The starting design is a 65-residue minibinder that rests its second and third helices, and the loop between them, against a DNA-binding HxlR family transcriptional regulator from the Rhizobium/Agrobacterium group.

Target: MRYAVKNDQTKIEADSLEGASALLGGRWKFVILWHLLAGPLRFAELRRCMPLAAPKNLLRQLHDLERRGLVMREASTKPDVWVEYSISPIGRTLEPILLALEYWSERYDTHCADPVDRRRAVGK

Starting binder: MKKLTREQREKLAEIQENVKKIKTEEEFDDLFEAALALFPPGGPLTDEEFEELDKILDAYEKAKQ

Predicted structure:
């Protein structure tokens, strides 16, 4: 299978990476899945883990993940807790990818964080 | 498409009024968790269920401004 871009001259070849991008795109989907690897969380608990995600956007991303079968809403066994979000069995198969992405992202941030530029930004 | 029951609609209306009066994040979290609990787990939220939750979040964000 060769690289293909949408092009009026040729048929677009199916690209599993394009499918994955469409499935997992957006700012927060990987972060949601990352937190859920450790166990089920209430919406409020996800909000606390992800304070930069506006609650509307968090709900939308969770809904999208739910519709795709990567995240589930489950009844909780805990007192005073009714519904929790959990990563699904197929969603958990992303764990090695999430780990690799987190590792790469940390190293990339270190690479791009020139100490000179970083000191200037912090000095503000 | 399954429509909201009268009981669900009444509880959602109550939550939407109460969210305007909230003073703390904890109070909001409790109200929103109660709203989520109106919709049984075991499948994705329907479009209508999502829209109702979205309205509550809109009201909360406006009240915080």
């Amino acid at each position: 299978m060769r690289y293909a871009v949408k092009n009026d001259q040729t048929k677009i070849e199916a690209d599993s990476l394009e499918g994955a991008s469409a499935l997992l795109g957006g700012r927060w989907k990987f972060v949601i899945l990352w937190h859920l690897l450790a166990g089920p969380l209430r919406f409020a608990e996800l909000r606390r883990c992800m304070p930069l995600a506006a609650p509307k956007n968090l709900l939308r991303q969770l809904h999208d993940l739910e519709r795709r079968g990567l995240v589930m809403r489950e009844a909780s066994t805990k007192p005073d807790v009714w519904v929790e979000y959990s990563i699904s069995p197929i969603g958990r198969t992303l764990e090695p990818i999430l780990l690799a992405l987190e590792y790469w992202s940390e190293r990339y941030d270190t690479h791009c964080a020139d100490p000179v530029d970083r000191r200037r930004a912090v000095g503000k | 498409m399954k429509k909201l029951t009268r009981e669900q609609r009444e509880k959602l209306a109550e939550i939407q009024e109460n969210v305007k009066k909230i003073k703390t994040e904890e109070e909001f979290d409790d109200l929103f968790e109660a709203a989520l609990a109106l919709f049984p787990p075991g499948g994705p939220l329907t479009d209508e269920e999502f829209e109702e939750l979205d309205k509550i979040l809109d009201a909360y964000e406006k009240a915080k401004q």

The binder's F32, L36, F50, L53 and L57 cover a hydrophobic patch around the target's F43 and L59. At its edges, binder E25 and D29 form salt bridges with target R47, and binder D54 and D58 with target K56. The binder's loop offers backbone hydrogen bonds to R73 on a target strand.

All structures here are computed, and every effect on binding comes from calculation rather than experiment. Each design is made from the running best, initially the starting design, and compared with it.

## Design 1: F50Q

The binder's F50, in helix 3, lies against target L59, R60 and H63. Glutamine here is predicted to impair binding greatly. Q50 still touches L59 and hydrogen-bonds to H63, but loses R60, while binder F32 parts from L59 and binder D54 loses its salt bridge to target K56. A hydrogen bond is probably poor compensation for the broad surface of a ring.

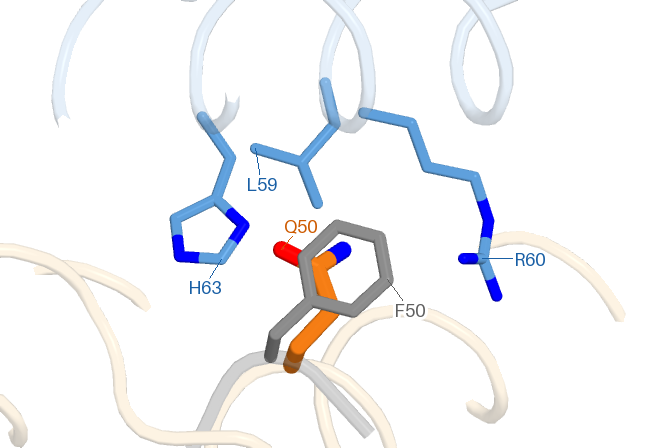
Binder replacement F50Q beside target L59, R60 and H63, with the old side chain gray, the new one orange and target residues blue. Each close-up shows one of several predicted models, with close polar atoms joined by dashes; the text counts only contacts that most of the models share.

## Design 2: F32D/F39K/L57F

Binder F32 touches target F43 and L59, the backbone of binder F39 bonds to target R73, and binder L57 meets target P55, K56 and L59. Predicted binding is severely impaired, and the model cannot place the binder with confidence. Burying aspartate in a hydrophobic patch is a plausible cause, but the three replacements cannot be separated.

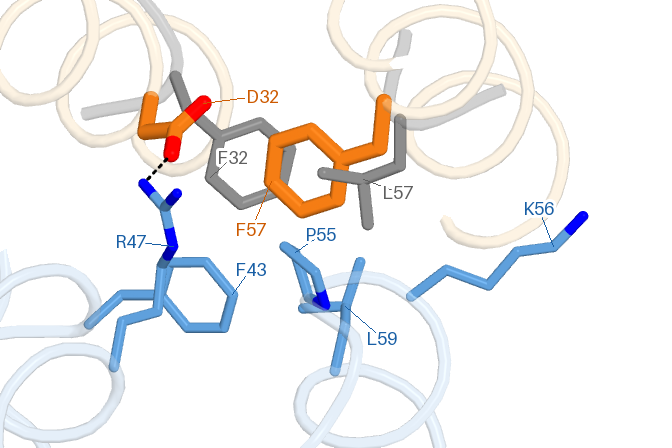
L57F and F32D with target F43, R47, P55, K56 and L59.

## Design 3: L57K

Here binder L57, the helix 3 leucine against target P55, K56 and L59, changes alone. Lysine is predicted to impair binding sharply. No reliable bound arrangement emerges, so there are no new contacts to inspect. A positive charge would likely be unwelcome between a nonpolar surface and the target's own K56.

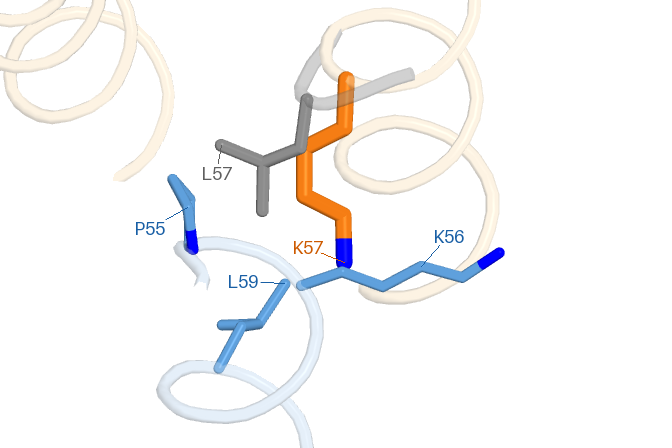
L57K with target P55, K56 and L59.

## Design 4: E33R

In helix 2, binder E33 touches target R42 and hydrogen-bonds to the backbone of target F43 and A44. Reversing its charge leaves predicted binding about the same. R33 sits near the like charge of R42 but finds a hydrogen bond to the backbone of target D80, which may offset the cost. The replacement is not kept.

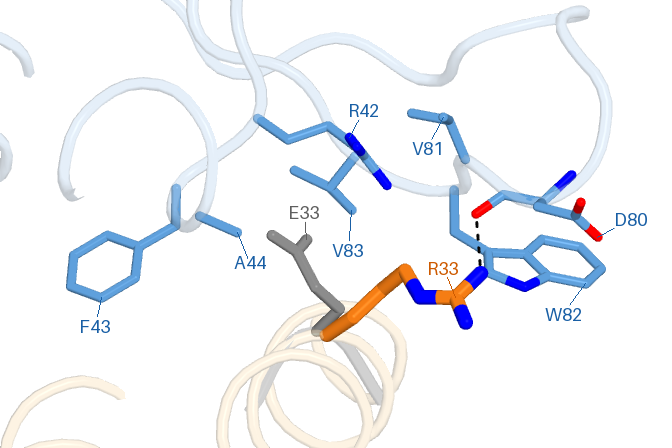
E33R with target R42, F43, A44 and D80 through V83.

## Design 5: A37M

Binder A37, late in helix 2, only grazes target V83. Methionine makes no appreciable difference to predicted binding. It reaches target W82, while binder E33 loses its hydrogen bond to the backbone of target F43. Gain and loss may cancel, and alanine stays.

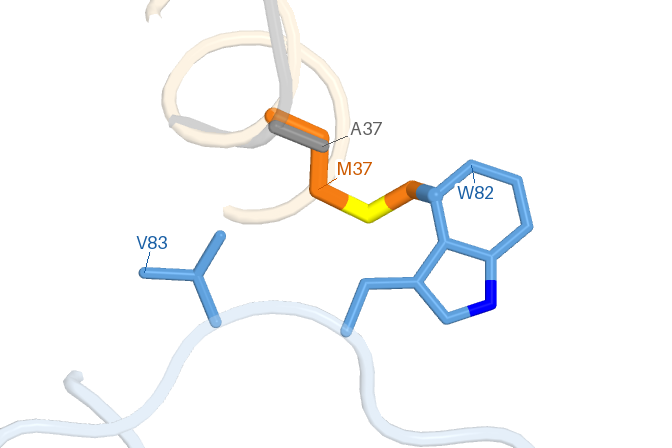
A37M with target W82 and V83.

## Design 6: D29I/P40W/G43Y

Binder D29 touches target A44 and pairs with target R47, while the binder's P40 and G43 bond to target R73 through their backbones. Together the replacements are predicted to impair binding. I29 contacts target F43 and A44 but no longer R47, which binder F28 also leaves. W40 and Y43 keep the backbone bonds and add no contacts. Losing hold of R47 may matter, as may removing proline and glycine, which often set a loop's shape.

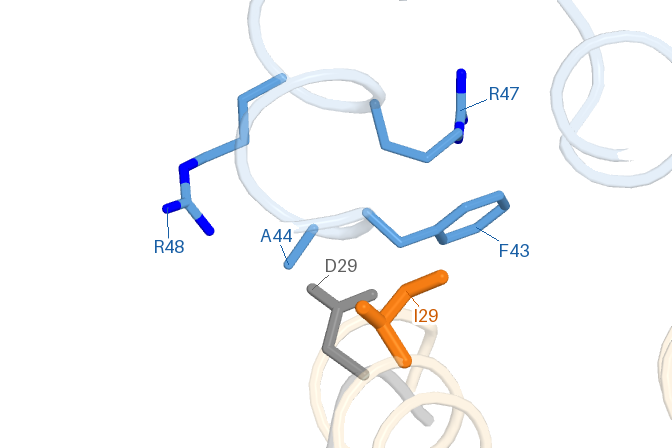
D29I with target F43, A44, R47 and R48.

## Design 7: A37E/L45V/D58E

Binder A37 lies at the fringe of target V83, loop residue L45 leans on target R73, and D58 in helix 3 both touches target K56 and forms a salt bridge with it. The prediction is that binding is greatly impaired. Yet E37 reaches target W82, V45 still meets R73, and E58 keeps the salt bridge, though with less packing. These modest shifts do not explain so large a loss.

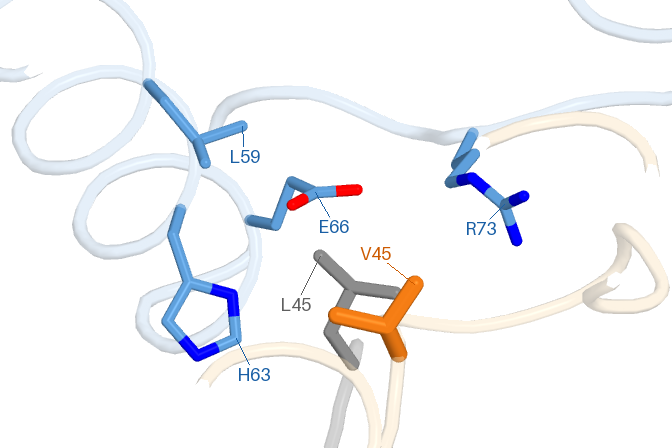
L45V with target L59, H63, E66 and R73.

## Design 8: E33N

Binder E33, which sits by target R42 and bonds to the backbone of target F43 and A44, becomes a shorter, neutral residue. Predicted binding is essentially unchanged. N33 instead bonds to the backbone of target V81 and V83 and touches W82, while binder L36 moves from F43 to V83. With different partners on either side, position 33 seems to accept quite different polar residues. The starting design remains the running best.

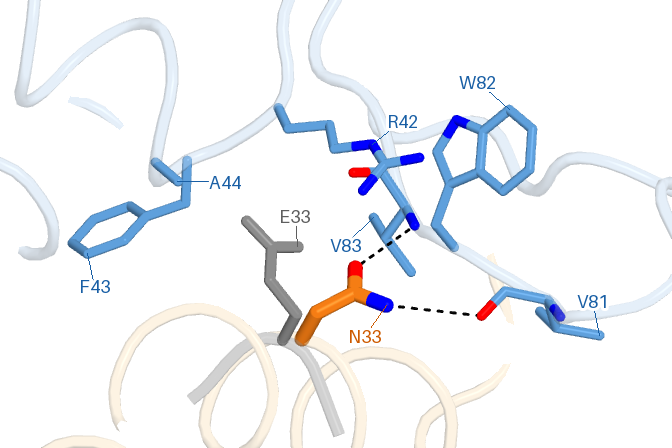
E33N with target R42, F43, A44, V81, W82 and V83.

## Design 9: L36V/P40L/F50L

Binder L36 contacts target F43, P40 makes a backbone bond to target R73, and F50 spans target L59, R60 and H63. This combination is predicted to impair binding. V36 meets target V83 instead of F43, L40 trades the backbone bond for contact with target A75 and V83, and L50 misses R60. Binder D54 also loses its salt bridge to target K56. Smaller side chains may cover the central patch less well, though no replacement can be singled out.

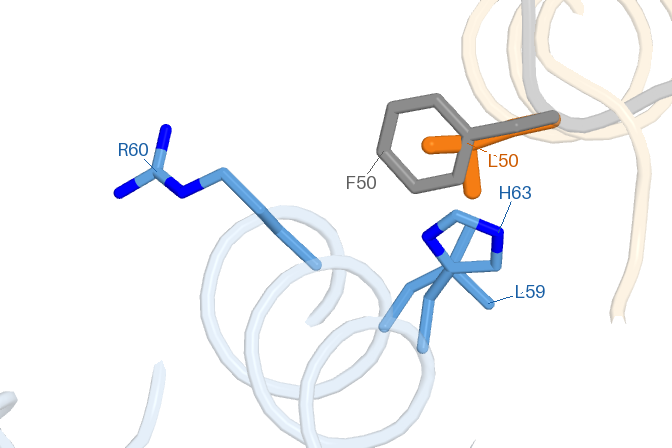
F50L with target L59, R60 and H63.

## Design 10: E33D/L36N/P44Y

The binder's E33 bonds to the backbone of target F43 and A44, its L36 touches the F43 side chain, and its P44 lies against target E66 and R67. Binding is impaired in the prediction. D33 forms a salt bridge with target R42, N36 hydrogen-bonds to target R73 and Y85, and Y44 retains the proline's partners. Neither D33 nor N36 engages F43, however, and binder G43 loses its bond to R73. The new polar contacts apparently fail to repay these losses.

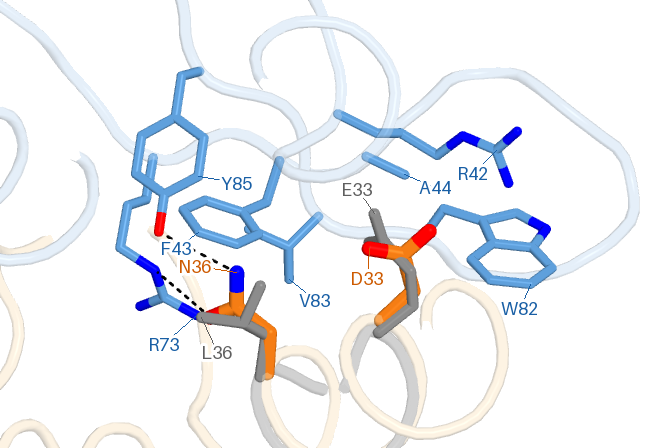
E33D and L36N with target R42, F43, A44, R73, W82, V83 and Y85.

## Design 11: F50Q/L53T/L57M

Binder F50, L53 and L57 line one face of helix 3, and all touch target L59. Replacing them is predicted to impair binding heavily. T53 and M57 keep that contact, and M57 extends to target F43, but Q50 only brushes target R60 and H63. Since F50Q alone caused a large predicted loss, it may well account for this one.

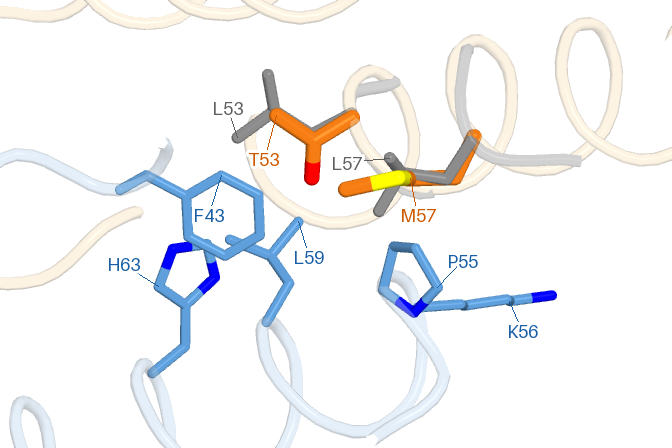
L57M and L53T with target F43, P55, K56, L59 and H63.

## Design 12: D29N/F32Y/E33V

Along helix 2, binder D29 pairs with target R47, F32 rests against target F43 and L59, and E33 bonds to the target backbone at F43 and A44. A steep impairment of binding is predicted, with no dependable placement of the binder. Removing two acids beside a basic surface could contribute, as could burying a tyrosine hydroxyl, but neither idea is tested separately.

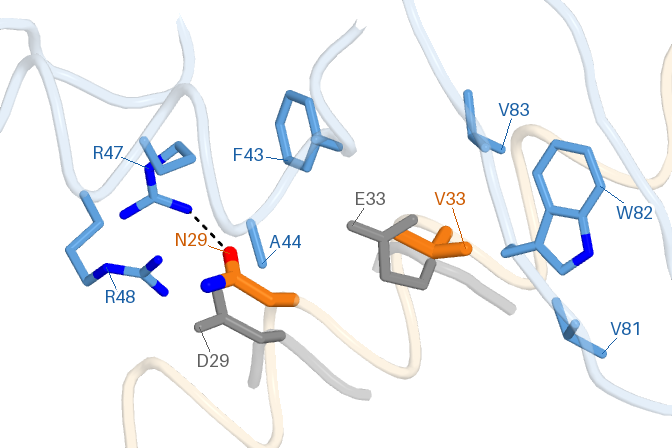
E33V and D29N with target F43, A44, R47, R48, V81, W82 and V83.

## Design 13: D29L

Binder D29, which touches target A44 and forms a salt bridge with target R47, is now replaced alone. Leucine is predicted to improve binding, and this design becomes the running best. L29 lies against target F43, A44 and R47, and binder E26 gains a salt bridge to target R48. Leucine probably extends the hydrophobic interface while other acids serve the arginines. The isoleucine in design 6 missed R47, although its accompanying replacements prevent a clean comparison.

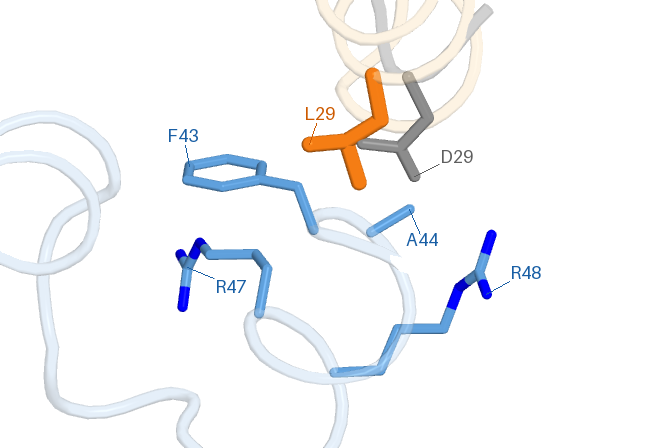
D29L with target F43, A44, R47 and R48.

## Design 14: G43R/F50Y/L57A

In the running best, binder G43 bonds through its backbone to target R73, F50 covers target L59, R60 and H63, and L57 touches target P55, K56 and L59. The trio is predicted to improve binding and joins D29L in the new running best.

Binder R43 keeps the backbone bond despite its charge lying near R73, and binder G42 adds a bond to the backbone of R73. Y50 preserves the ring's contacts. A57 gives up L59 but keeps P55 and K56, while binder F28 now reaches P55 and binder D54 presses against K56. A smaller residue at 57 may let the helices settle closer, but the gain belongs to all three replacements together.

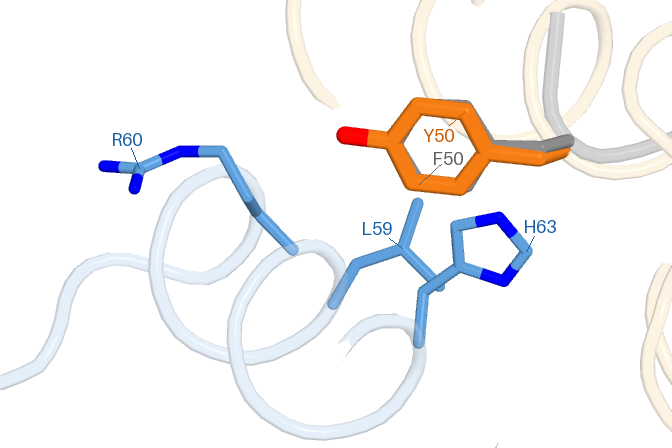
F50Y with target L59, R60 and H63.

## Design 15: L53H

Binder L53 sits in helix 3 against target L59. With histidine, the prediction shows impaired binding, so leucine stays. H53 still touches L59, but binder Y60 loses contact with target P55. A rigid, polar ring probably fits this hydrophobic spot less well and may shift the helix.

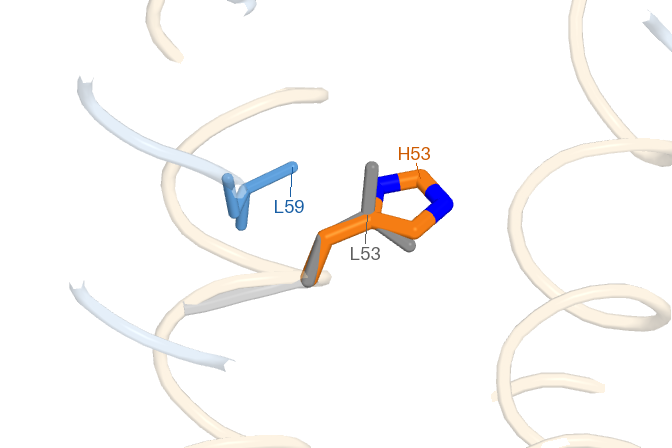
L53H with target L59.

## Design 16: E26Y/A57V/Y60M

Binder E26 forms the salt bridge with target R48, A57 touches target P55 and K56, and Y60 also meets P55. These replacements are predicted to impair binding and are dropped. Y26 makes no lasting contact with the target. V57 and M60 keep their partners, but binder L36 leaves target F43 and binder D54 packs less against K56. The lost salt bridge and extra bulk at 57 are both plausible causes.

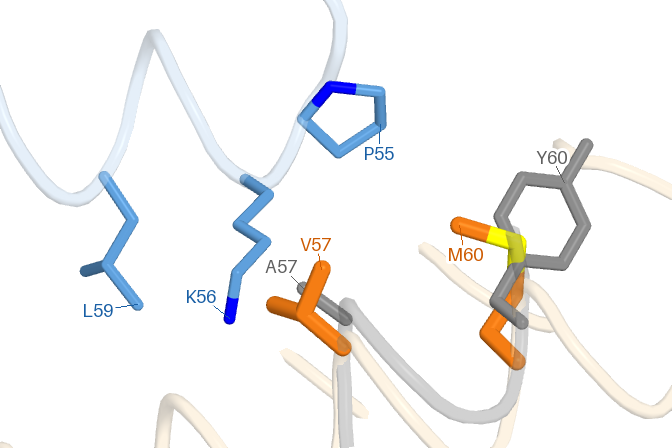
A57V and Y60M with target P55, K56 and L59.

## What this target wants

The best design overall is design 14, carrying D29L/G43R/F50Y/L57A. It is predicted to bind better than the starting design, and its interface is modelled with confidence.

Final binder: MKKLTREQREKLAEIQENVKKIKTEEEFLDLFEAALALFPPGRPLTDEEYEELDKIADAYEKAKQ

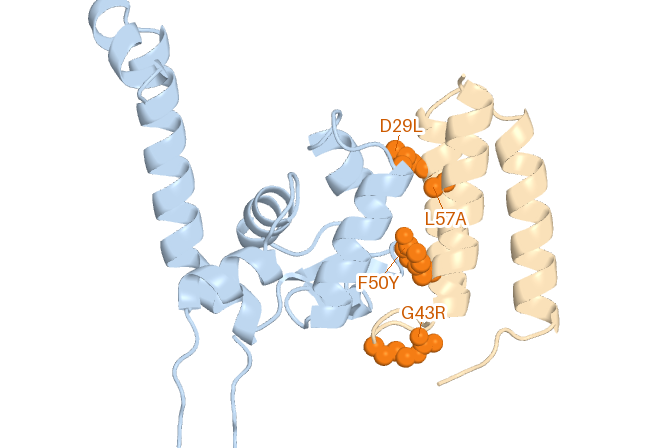
The final complex, with the target pale blue, the binder pale orange and side chains that differ from the start shown as orange spheres.

The predictions favor a hydrophobic cover over target F43 and L59, supplied by binder L29, F32, L36 and L53, with an aromatic ring at binder position 50 spanning target L59, R60 and H63. Leucine at 29 is the only replacement shown to help on its own. Position 57 suits a nonpolar side chain, and alanine serves in the final combination.

Around this center, the favored design places acids against the target's basic residues: binder E25 with R47, E26 with R48, E33 with R42, and D54 and D58 with K56. Its loop holds target R73 mainly through backbone hydrogen bonds. There is some freedom at binder position 33, which tolerates arginine or asparagine, and at 37, which tolerates methionine.

The predictions argue against glutamine at binder position 50, lysine at 57 and histidine at 53. Designs that replaced binder F32 or L36 also fared poorly, though always alongside other replacements. On this surface, a new hydrogen bond appears to be a poor exchange for hydrophobic contact at the center.